# A minibinder on the surface of Sea11

The surface of the bacterial protein Sea11 covered by this 88-residue minibinder was a patchwork of helix edges, short strands and loops. It mixed charged side chains with hydrophobic patches and exposed backbone.

Target sequence: MIQRTGLGPLDPEWEADRLELSGTIYVARSLSTVPEIAENRMILHKIGVTSQQVGRRIADARNDATFLMAPVEIVATYELKNLSRSKVENLLHRFFEVARPAELSVMDRLGKKIHPREWFYVLPEHVGQAAKLIEERSLHEFRYDPLKQQIVRK

Starting binder: QDDTIEIEKDGDKLTSLKITLGNLTKEQADRRETHNEPFARNIVARIRSAAGLSGDATVEFTLNIVDEDGNKTETRTLTVEVPSSSSQ

Here is the predicted structure of the unmutated complex.
Amino acid sequence: MIQRTGLGPLDPEWEADRLELSGTIYVARSLSTVPEIAENRMILHKIGVTSQQVGRRIADARNDATFLMAPVEIVATYELKNLSRSKVENLLHRFFEVARPAELSVMDRLGKKIHPREWFYVLPEHVGQAAKLIEERSLHEFRYDPLKQQIVRK
Amino acid sequence: QDDTIEIEKDGDKLTSLKITLGNLTKEQADRRETHNEPFARNIVARIRSAAGLSGDATVEFTLNIVDEDGNKTETRTLTVEVPSSSSQ
Repeated sequence: MIQRTGLGPLDPEWEADRLELSGTIYVARSLSTVPEIAENRMILHKIGVTSQQVGRRIADARNDATFLMAPVEIVATYELKNLSRSKVENLLHRFFEVARPAELSVMDRLGKKIHPREWFYVLPEHVGQAAKLIEERSLHEFRYDPLKQQIVRK
Repeated sequence: QDDTIEIEKDGDKLTSLKITLGNLTKEQADRRETHNEPFARNIVARIRSAAGLSGDATVEFTLNIVDEDGNKTETRTLTVEVPSSSSQ
């Protein structure tokens, strides 16, 4: 039987549990004029997690292959509390893996062909739903259906 | 769920992919129809990679739309050609 011997807010273990790992999940839409991207911008989104202000993260997107060498629009953000940014990003990317474009590439500033891996055929609301399931520690009970574009219980 | 994926091949060449989606809302069907090419290319690419297939493929979507009571109200069909050589 577990017994607490400390006091509430002053318990050192309680203070450590209250220390938060925080970040912002952002969903970005490309403003690229490349026809294939532009025609499908409503269904093709980047899923990222950052500790900095989102505006600063995307400020130089036109020179960044991870943003497809074009400006982006932030279409949704979700705040995280008490969760590792890298673990959340990995969980989201793995959950939406089935929706990653099979072929997506851009040429960076040096002319090198880059295959960004953080873009998915998902809607912004589905990213929010998945984020909520991560916070509830229940994402593993679900999968993404890329054909109907919906989250379903396994 | 009435979803099905039927794969037709000739040897190591993928020839046809027939995808039937059931219980779609009108919005889901409209989105599938509007963006049919990237989804067709993506599905075909994954099947080619997983099964070691090549060749030009025809993707046929059958979209079964239901109302809020679950009664089928409409069926849409569409066809997308996915060539193997020019998509690279």

The binder's first helix lay across the target's Asn40, Ile43 and Tyr121 and reached the loop around Pro101. The start of that helix, with neighbouring strand and loop residues, met the target's Leu147 and Lys148.

All structures and all effects of mutation described here were inferred by computation, not measured. Each mutant was made from, and compared with, the best binder so far, called the reference.

## Glutamine in place of Arg46

The binder's Arg46 hydrogen-bonded to the backbone of the target's Glu97 and Arg100 and rested against Val98. Glutamine was predicted to be neutral, and the starting design remained the reference. Gln46 gave up those bonds but lay against the target's Ala102, suggesting that arginine's bonds were dispensable.

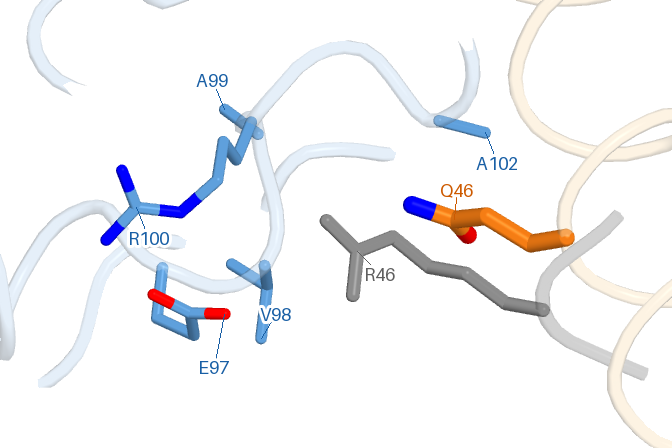
Glutamine in place of Arg46 near Glu97, Arg100 and Ala102, with the old side chain gray, the new one orange and target residues blue. Throughout, dashed lines are the polar contacts of just the one model drawn; the description keeps to bonds found in a majority of the models.

## Methionine in place of Gln28

The binder's Gln28 hydrogen-bonded to the target's Lys148 backbone and to Gln150. With methionine, the modelled interaction became much weaker. Met28 touched the same residues without bonding to them, probably because its side chain has no hydrogen-bond donor.

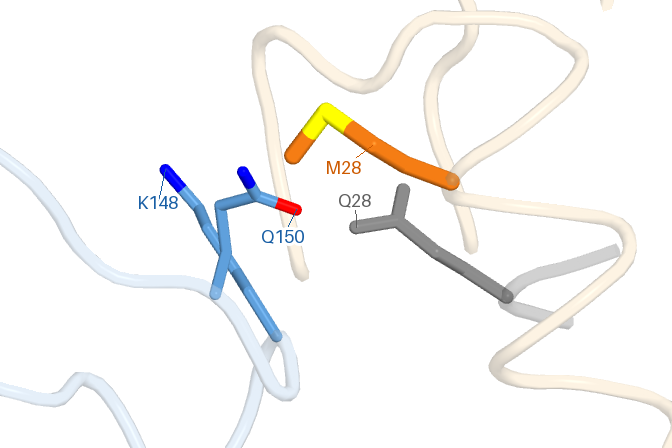
Methionine in place of Gln28, beside the target's Lys148 and Gln150.

## Alanine in place of Arg31

The binder's Arg31 lay against the target's Ile43, Leu123 and Gln149, hydrogen-bonding to the last. Alanine was predicted to be severely damaging. Ala31 only grazed the target's Gln150 and the binder shifted, as though the long arginine had braced it.

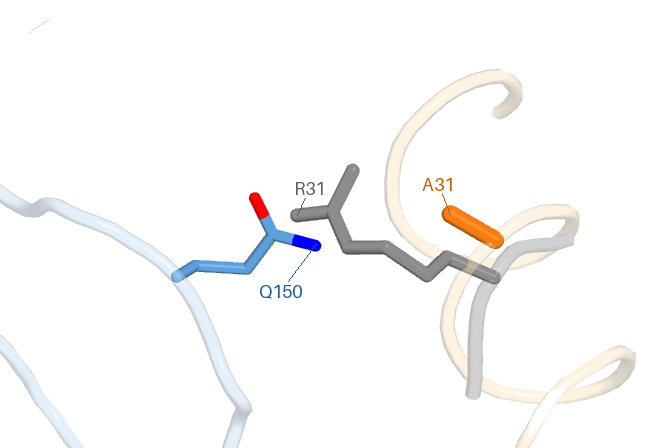
Alanine in place of Arg31 near the target's Gln150, with the old binder overlaid on the new pose.

## Leucine in place of Asn23

Asn23, in a binder loop, only brushed the target's Lys148. Leucine was predicted to diminish binding sharply. Leu23 found no lasting partner, and the binder's Arg32 lost contacts with the target's Pro146 and Leu147. So faint an original contact does not explain the result; the loop's shape may have depended on asparagine.

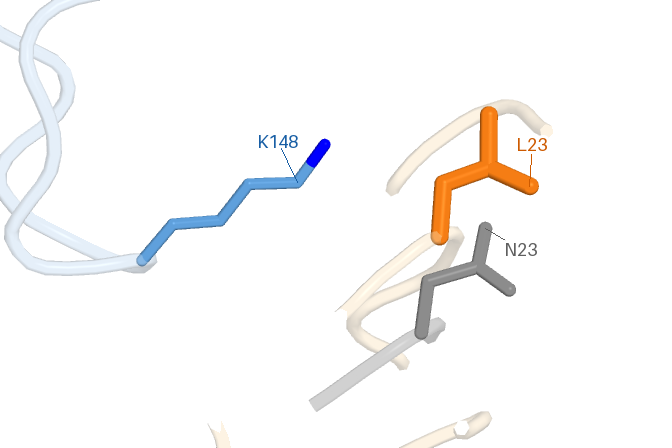
Leucine in place of Asn23, with the target's Lys148.

## Isoleucine in place of Arg46

This mutation exchanged the arginine bonded to the target's Glu97 and Arg100 backbone for a branched hydrocarbon. It was predicted to be highly deleterious. Unlike glutamine, Ile46 made no persistent target contact, so the position seemed to need a flexible, polar side chain that could reach the surface.

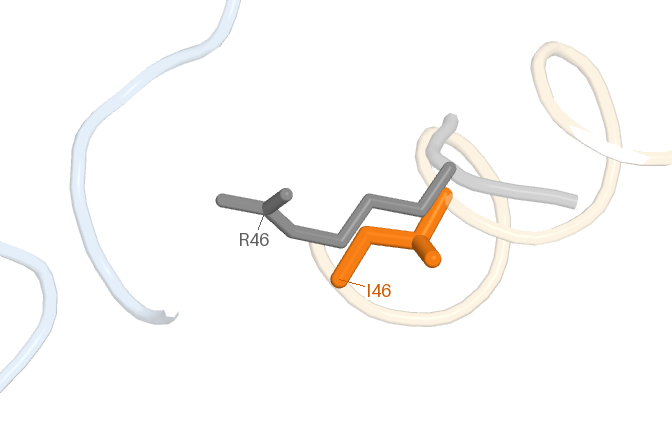
Isoleucine in place of Arg46, with the old binder overlaid on the new pose and no target residue near enough to draw.

## Tryptophan in place of Gln28

A large ring replaced the amide that bonded to the target's Lys148 and Gln150. The mutation was predicted to be tolerated, without displacing the reference. Trp28 lay against Lys148 and kept the bond to its backbone. The indole NH, a donor that methionine lacks, plausibly stood in for the amide.

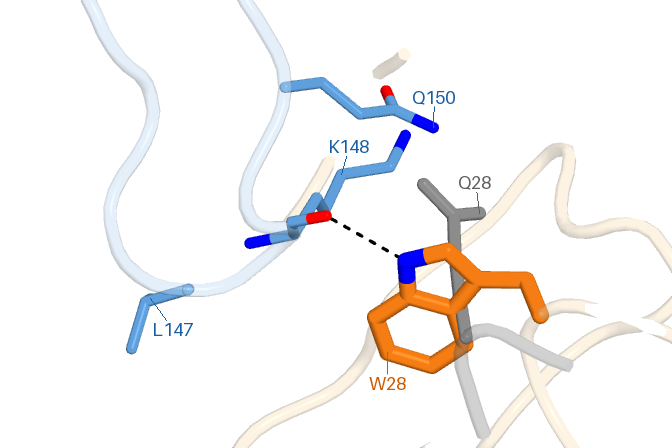
Tryptophan in place of Gln28, with the target's Leu147, Lys148 and Gln150.

## Tyrosine in place of Arg41

The binder's Arg41 formed a salt bridge with the target's Glu36. Tyrosine was predicted to diminish binding greatly. The mutant could not be placed reliably on the target, so its contacts were unknown, although losing the charge pair was a plausible cause.

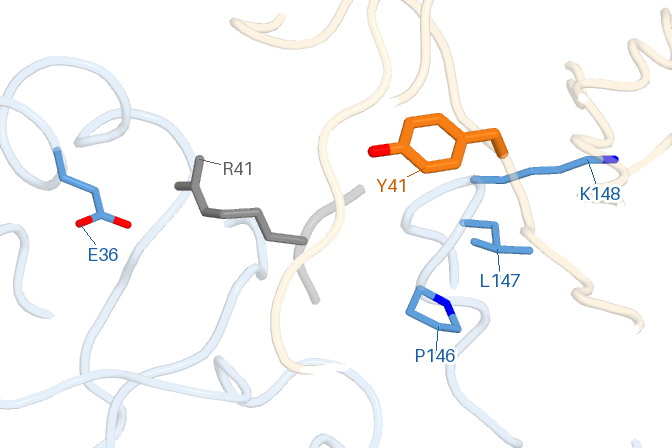
Tyrosine in place of Arg41, overlaid on the earlier pose, with the target's Glu36 and Pro146 to Lys148.

## Arginine in place of Gln28

Here a positive charge replaced the glutamine bonded to the target's Lys148 and Gln150. The modelled interaction weakened drastically, and no dependable binding geometry emerged. Arginine can donate hydrogen bonds, but repulsion from Lys148 may have outweighed that ability. The tolerated residues here were both uncharged donors.

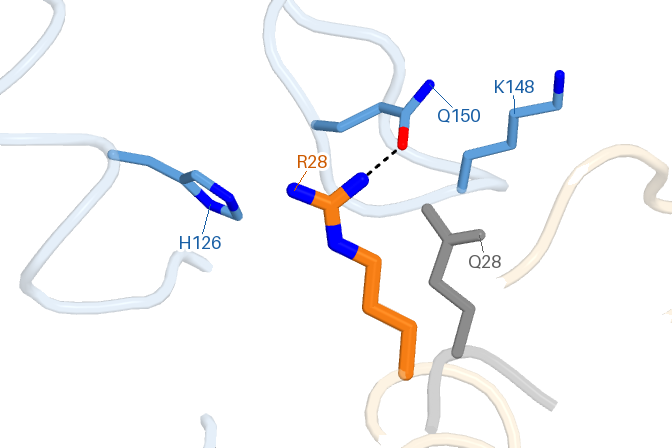
Arginine in place of Gln28, with the target's His126, Lys148 and Gln150.

## Aspartate in place of His35

The binder's His35 hydrogen-bonded to the target's Asn40 and pressed against both Asn40 and Ile43. Aspartate was predicted to be strongly deleterious. Asp35 retained only Ile43. A short carboxylate probably made a poor cover for that hydrophobic residue, especially near the target's acidic Glu39.

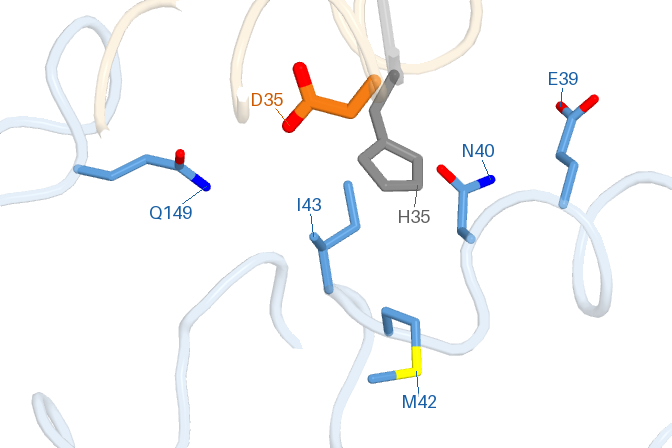
Aspartate in place of His35, with the target's Glu39, Asn40 and Ile43.

## Tryptophan in place of Asn42

The binder's Asn42 hydrogen-bonded to the backbone of the target's Arg100 and Ala102 while touching Pro101 and Tyr121. Tryptophan was predicted to be very damaging. The binder moved, and Trp42 settled against the target's Ala99, Tyr121 and Pro146. This packing apparently could not replace a compact amide's fit to the backbone.

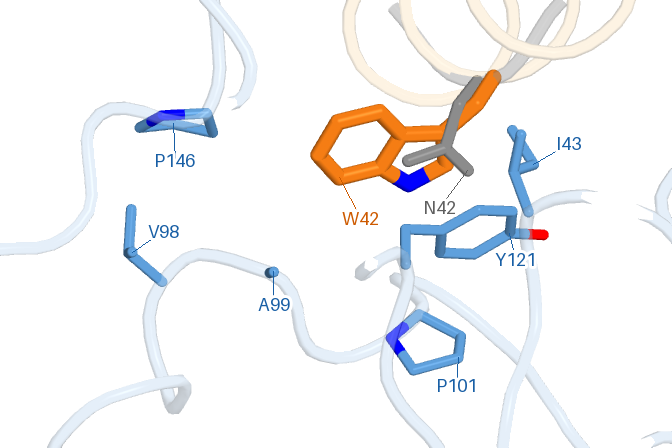
Tryptophan in place of Asn42 near the target's Ala99, Tyr121 and Pro146, with the old binder overlaid on the new pose.

## Phenylalanine in place of Leu24

The binder's Leu24 rested on the target's Lys148. With phenylalanine, the modelled interaction got weaker. Phe24 still touched the lysine, but the binder's Gln28 and Arg31 lost hydrogen bonds to the target, perhaps because the larger ring nudged the helix.

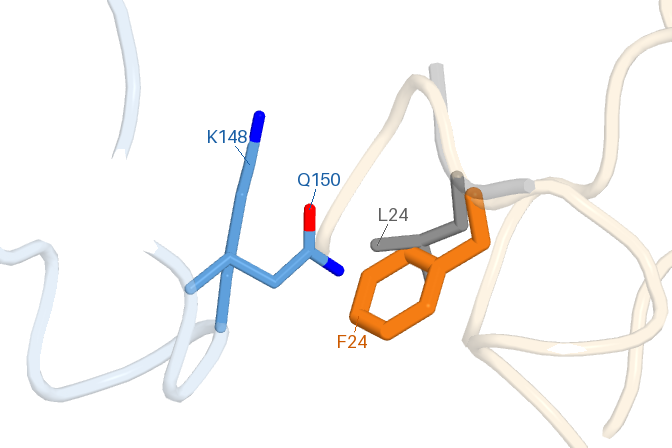
Phenylalanine in place of Leu24 near the target's Lys148 and Gln150, with the old binder overlaid on the new pose.

## Lysine in place of Arg31

This mutation kept the charge of the arginine that spanned the target's Ile43, Leu123 and Gln149. It was predicted to diminish binding substantially. In a shifted pose, Lys31 kept the target's Leu123 and paired with Glu125, but lost Ile43 and Gln149. Together with alanine, this suggested that arginine's reach and flat guanidinium mattered beyond charge.

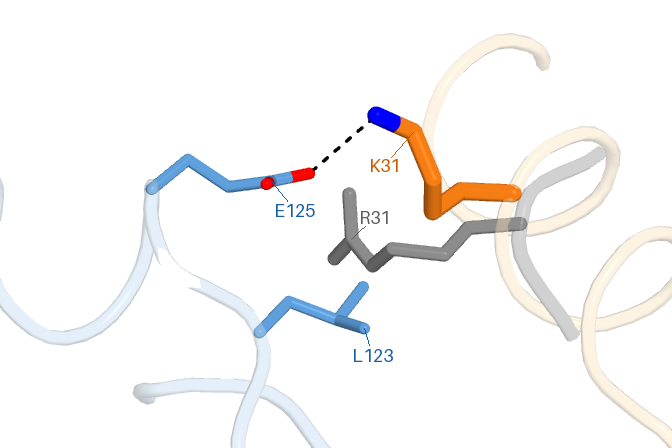
Lysine in place of Arg31 near the target's Leu123 and Glu125, with the old binder overlaid on the new pose.

## Phenylalanine in place of Asn42

A nonpolar ring replaced the amide bonded to the target's Arg100 and Ala102 backbone. The modelled interaction became far weaker. Phe42 met the target's Ala99 and Tyr121 but, like tryptophan, left the backbone bonds unmade, which likely accounted for the loss.

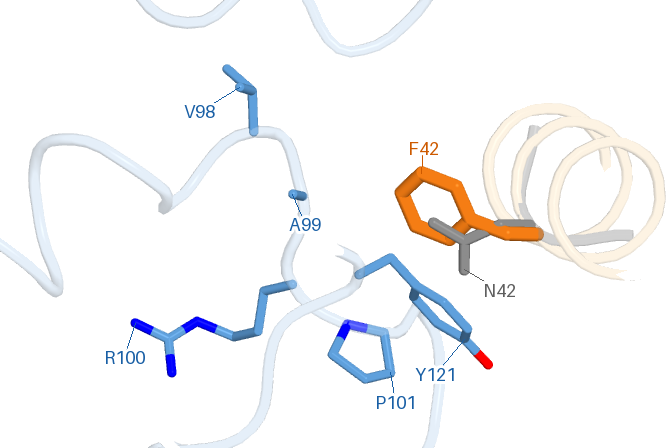
Phenylalanine in place of Asn42 near the target's Ala99, Arg100 and Tyr121, with the old binder overlaid on the new pose.

## Tyrosine in place of Leu21

Leu21, on the binder's second strand, lay against the target's Leu147. Tyrosine was predicted to be severely deleterious, and the mutant's position on the target was uncertain. The ring may have crowded the leucine pairing or disturbed the binder's own fold.

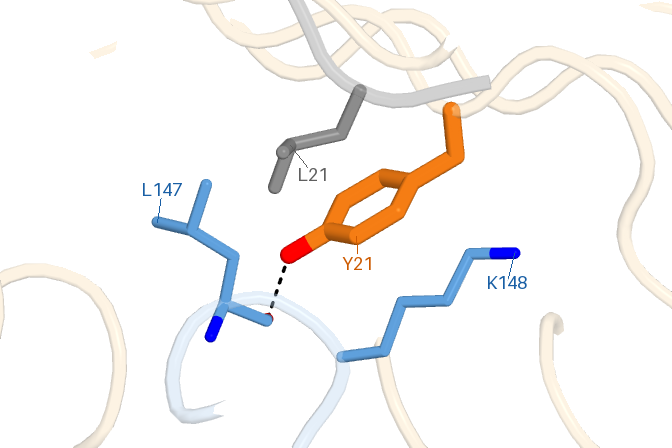
Tyrosine in place of Leu21, with the target's Leu147 and Lys148.

## Isoleucine in place of Phe39

The binder's Phe39 contacted the target's Ile43, Tyr121 and Gln149. Isoleucine was predicted to boost binding, and this mutant became the reference. Ile39 kept Ile43 and Tyr121, while the binder's Gln28 and Arg32 each lost a bond to the target backbone. These losses do not explain the gain, though a smaller hydrophobic residue may have seated the helix more comfortably.

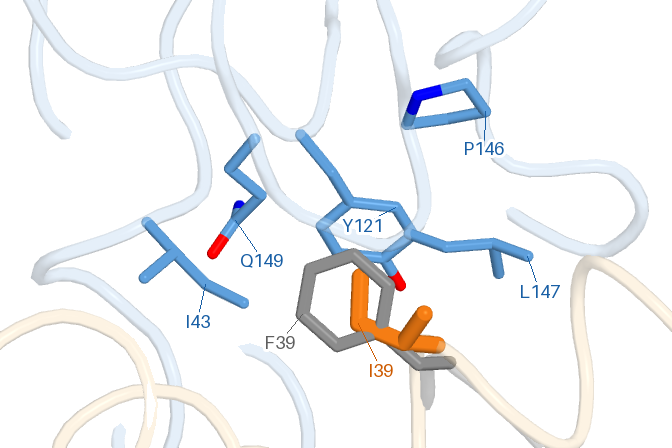
Isoleucine in place of Phe39, with the target's Ile43, Tyr121 and Gln149.

## Leucine in place of Arg32

In the Ile39 reference, the binder's Arg32 hydrogen-bonded to the backbone of the target's Leu147. Leucine was predicted to be advantageous, and the double mutant was carried forward. Leu32 scarcely reached Leu147, and the binder's Ile39 drew away from the target's Tyr121. However, the binder's Gln28 regained its bond to the target's Lys148, and Arg31 lay against Gln149, so the benefit was probably indirect.

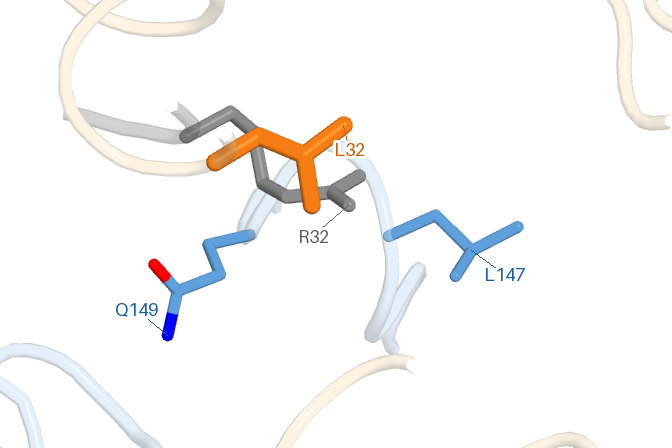
Leucine in place of Arg32, with the target's Leu147 and Gln149.

## Arginine in place of Ile39

The binder's Ile39 now only skimmed the target's Ile43, Pro146 and Leu147. Arginine was predicted to be deleterious, so isoleucine stayed. Arg39 did hydrogen-bond to the target's Gln149 and to the backbone of Pro146 and Leu147. Its bulk, as with phenylalanine, or the cost of burying a charge may have outweighed those bonds.

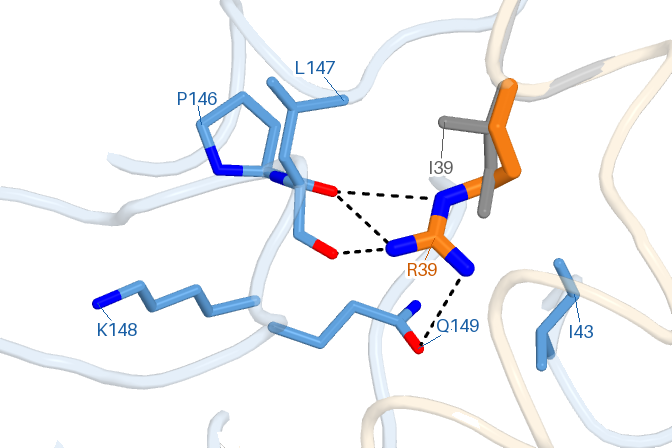
Arginine in place of Ile39, with the target's Pro146, Leu147 and Gln149.

## Glutamine in place of Asp3

The binder's Asp3 formed a salt bridge with the target's Lys148 but sat near the like-charged Asp145. Glutamine was predicted to be neutral and was not retained. Gln3 hydrogen-bonded to Asp145, while the binder's Asp2 took over the lysine, so the changes may have balanced out.

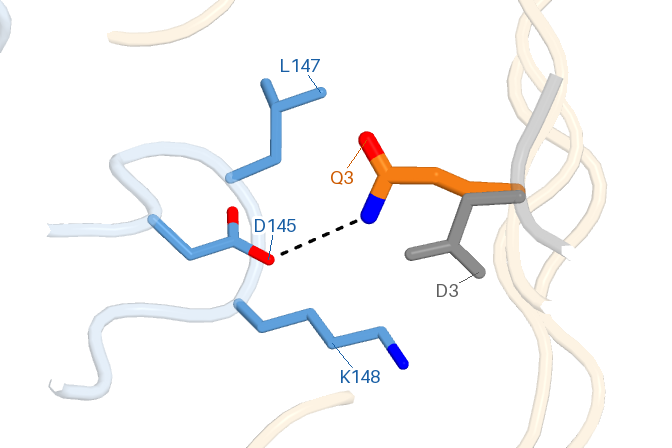
Glutamine in place of Asp3, with the target's Asp145 and Lys148.

## The resulting binder

The best design carried isoleucine in place of Phe39 and leucine in place of Arg32. Its interface was modelled with confidence, and its predicted binding was far stronger than that of the starting design.

Final sequence: QDDTIEIEKDGDKLTSLKITLGNLTKEQADRLETHNEPIARNIVARIRSAAGLSGDATVEFTLNIVDEDGNKTETRTLTVEVPSSSSQ

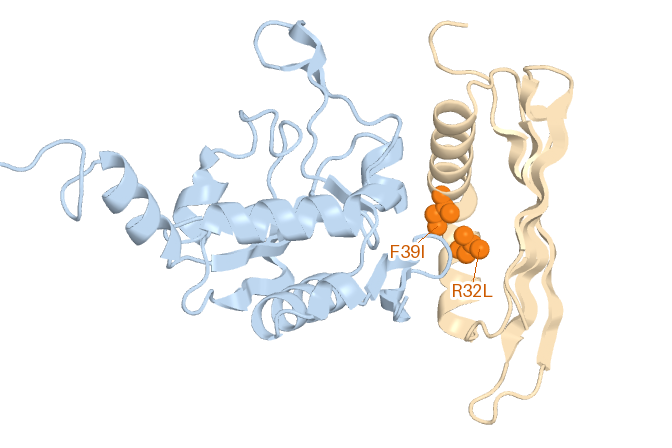
The final complex, with the target pale blue, the binder pale orange and the mutated side chains as orange spheres.

## What Sea11 asks of a binder

Along the binder's helix, the predictions favored Arg31 against the target's Ile43, Leu123 and Gln149, His35 at Asn40, Arg41 by Glu36, and the small amide of Asn42 at the Arg100 and Ala102 backbone. Around the target's Leu147 and Lys148, they favored leucines at binder positions 21 and 24, asparagine at 23, and an uncharged hydrogen-bond donor at 28. Binder position 46 accepted arginine or glutamine, and position 3 aspartate or glutamine.

Moderately sized aliphatic residues were preferred at binder positions 32 and 39, although they made little direct contact. The predictions argued against aromatic rings at 21, 24, 41 and 42, arginine at 28 or 39, aspartate at 35, shorter side chains at 31, and the hydrophobic replacements tried at 23 and 46.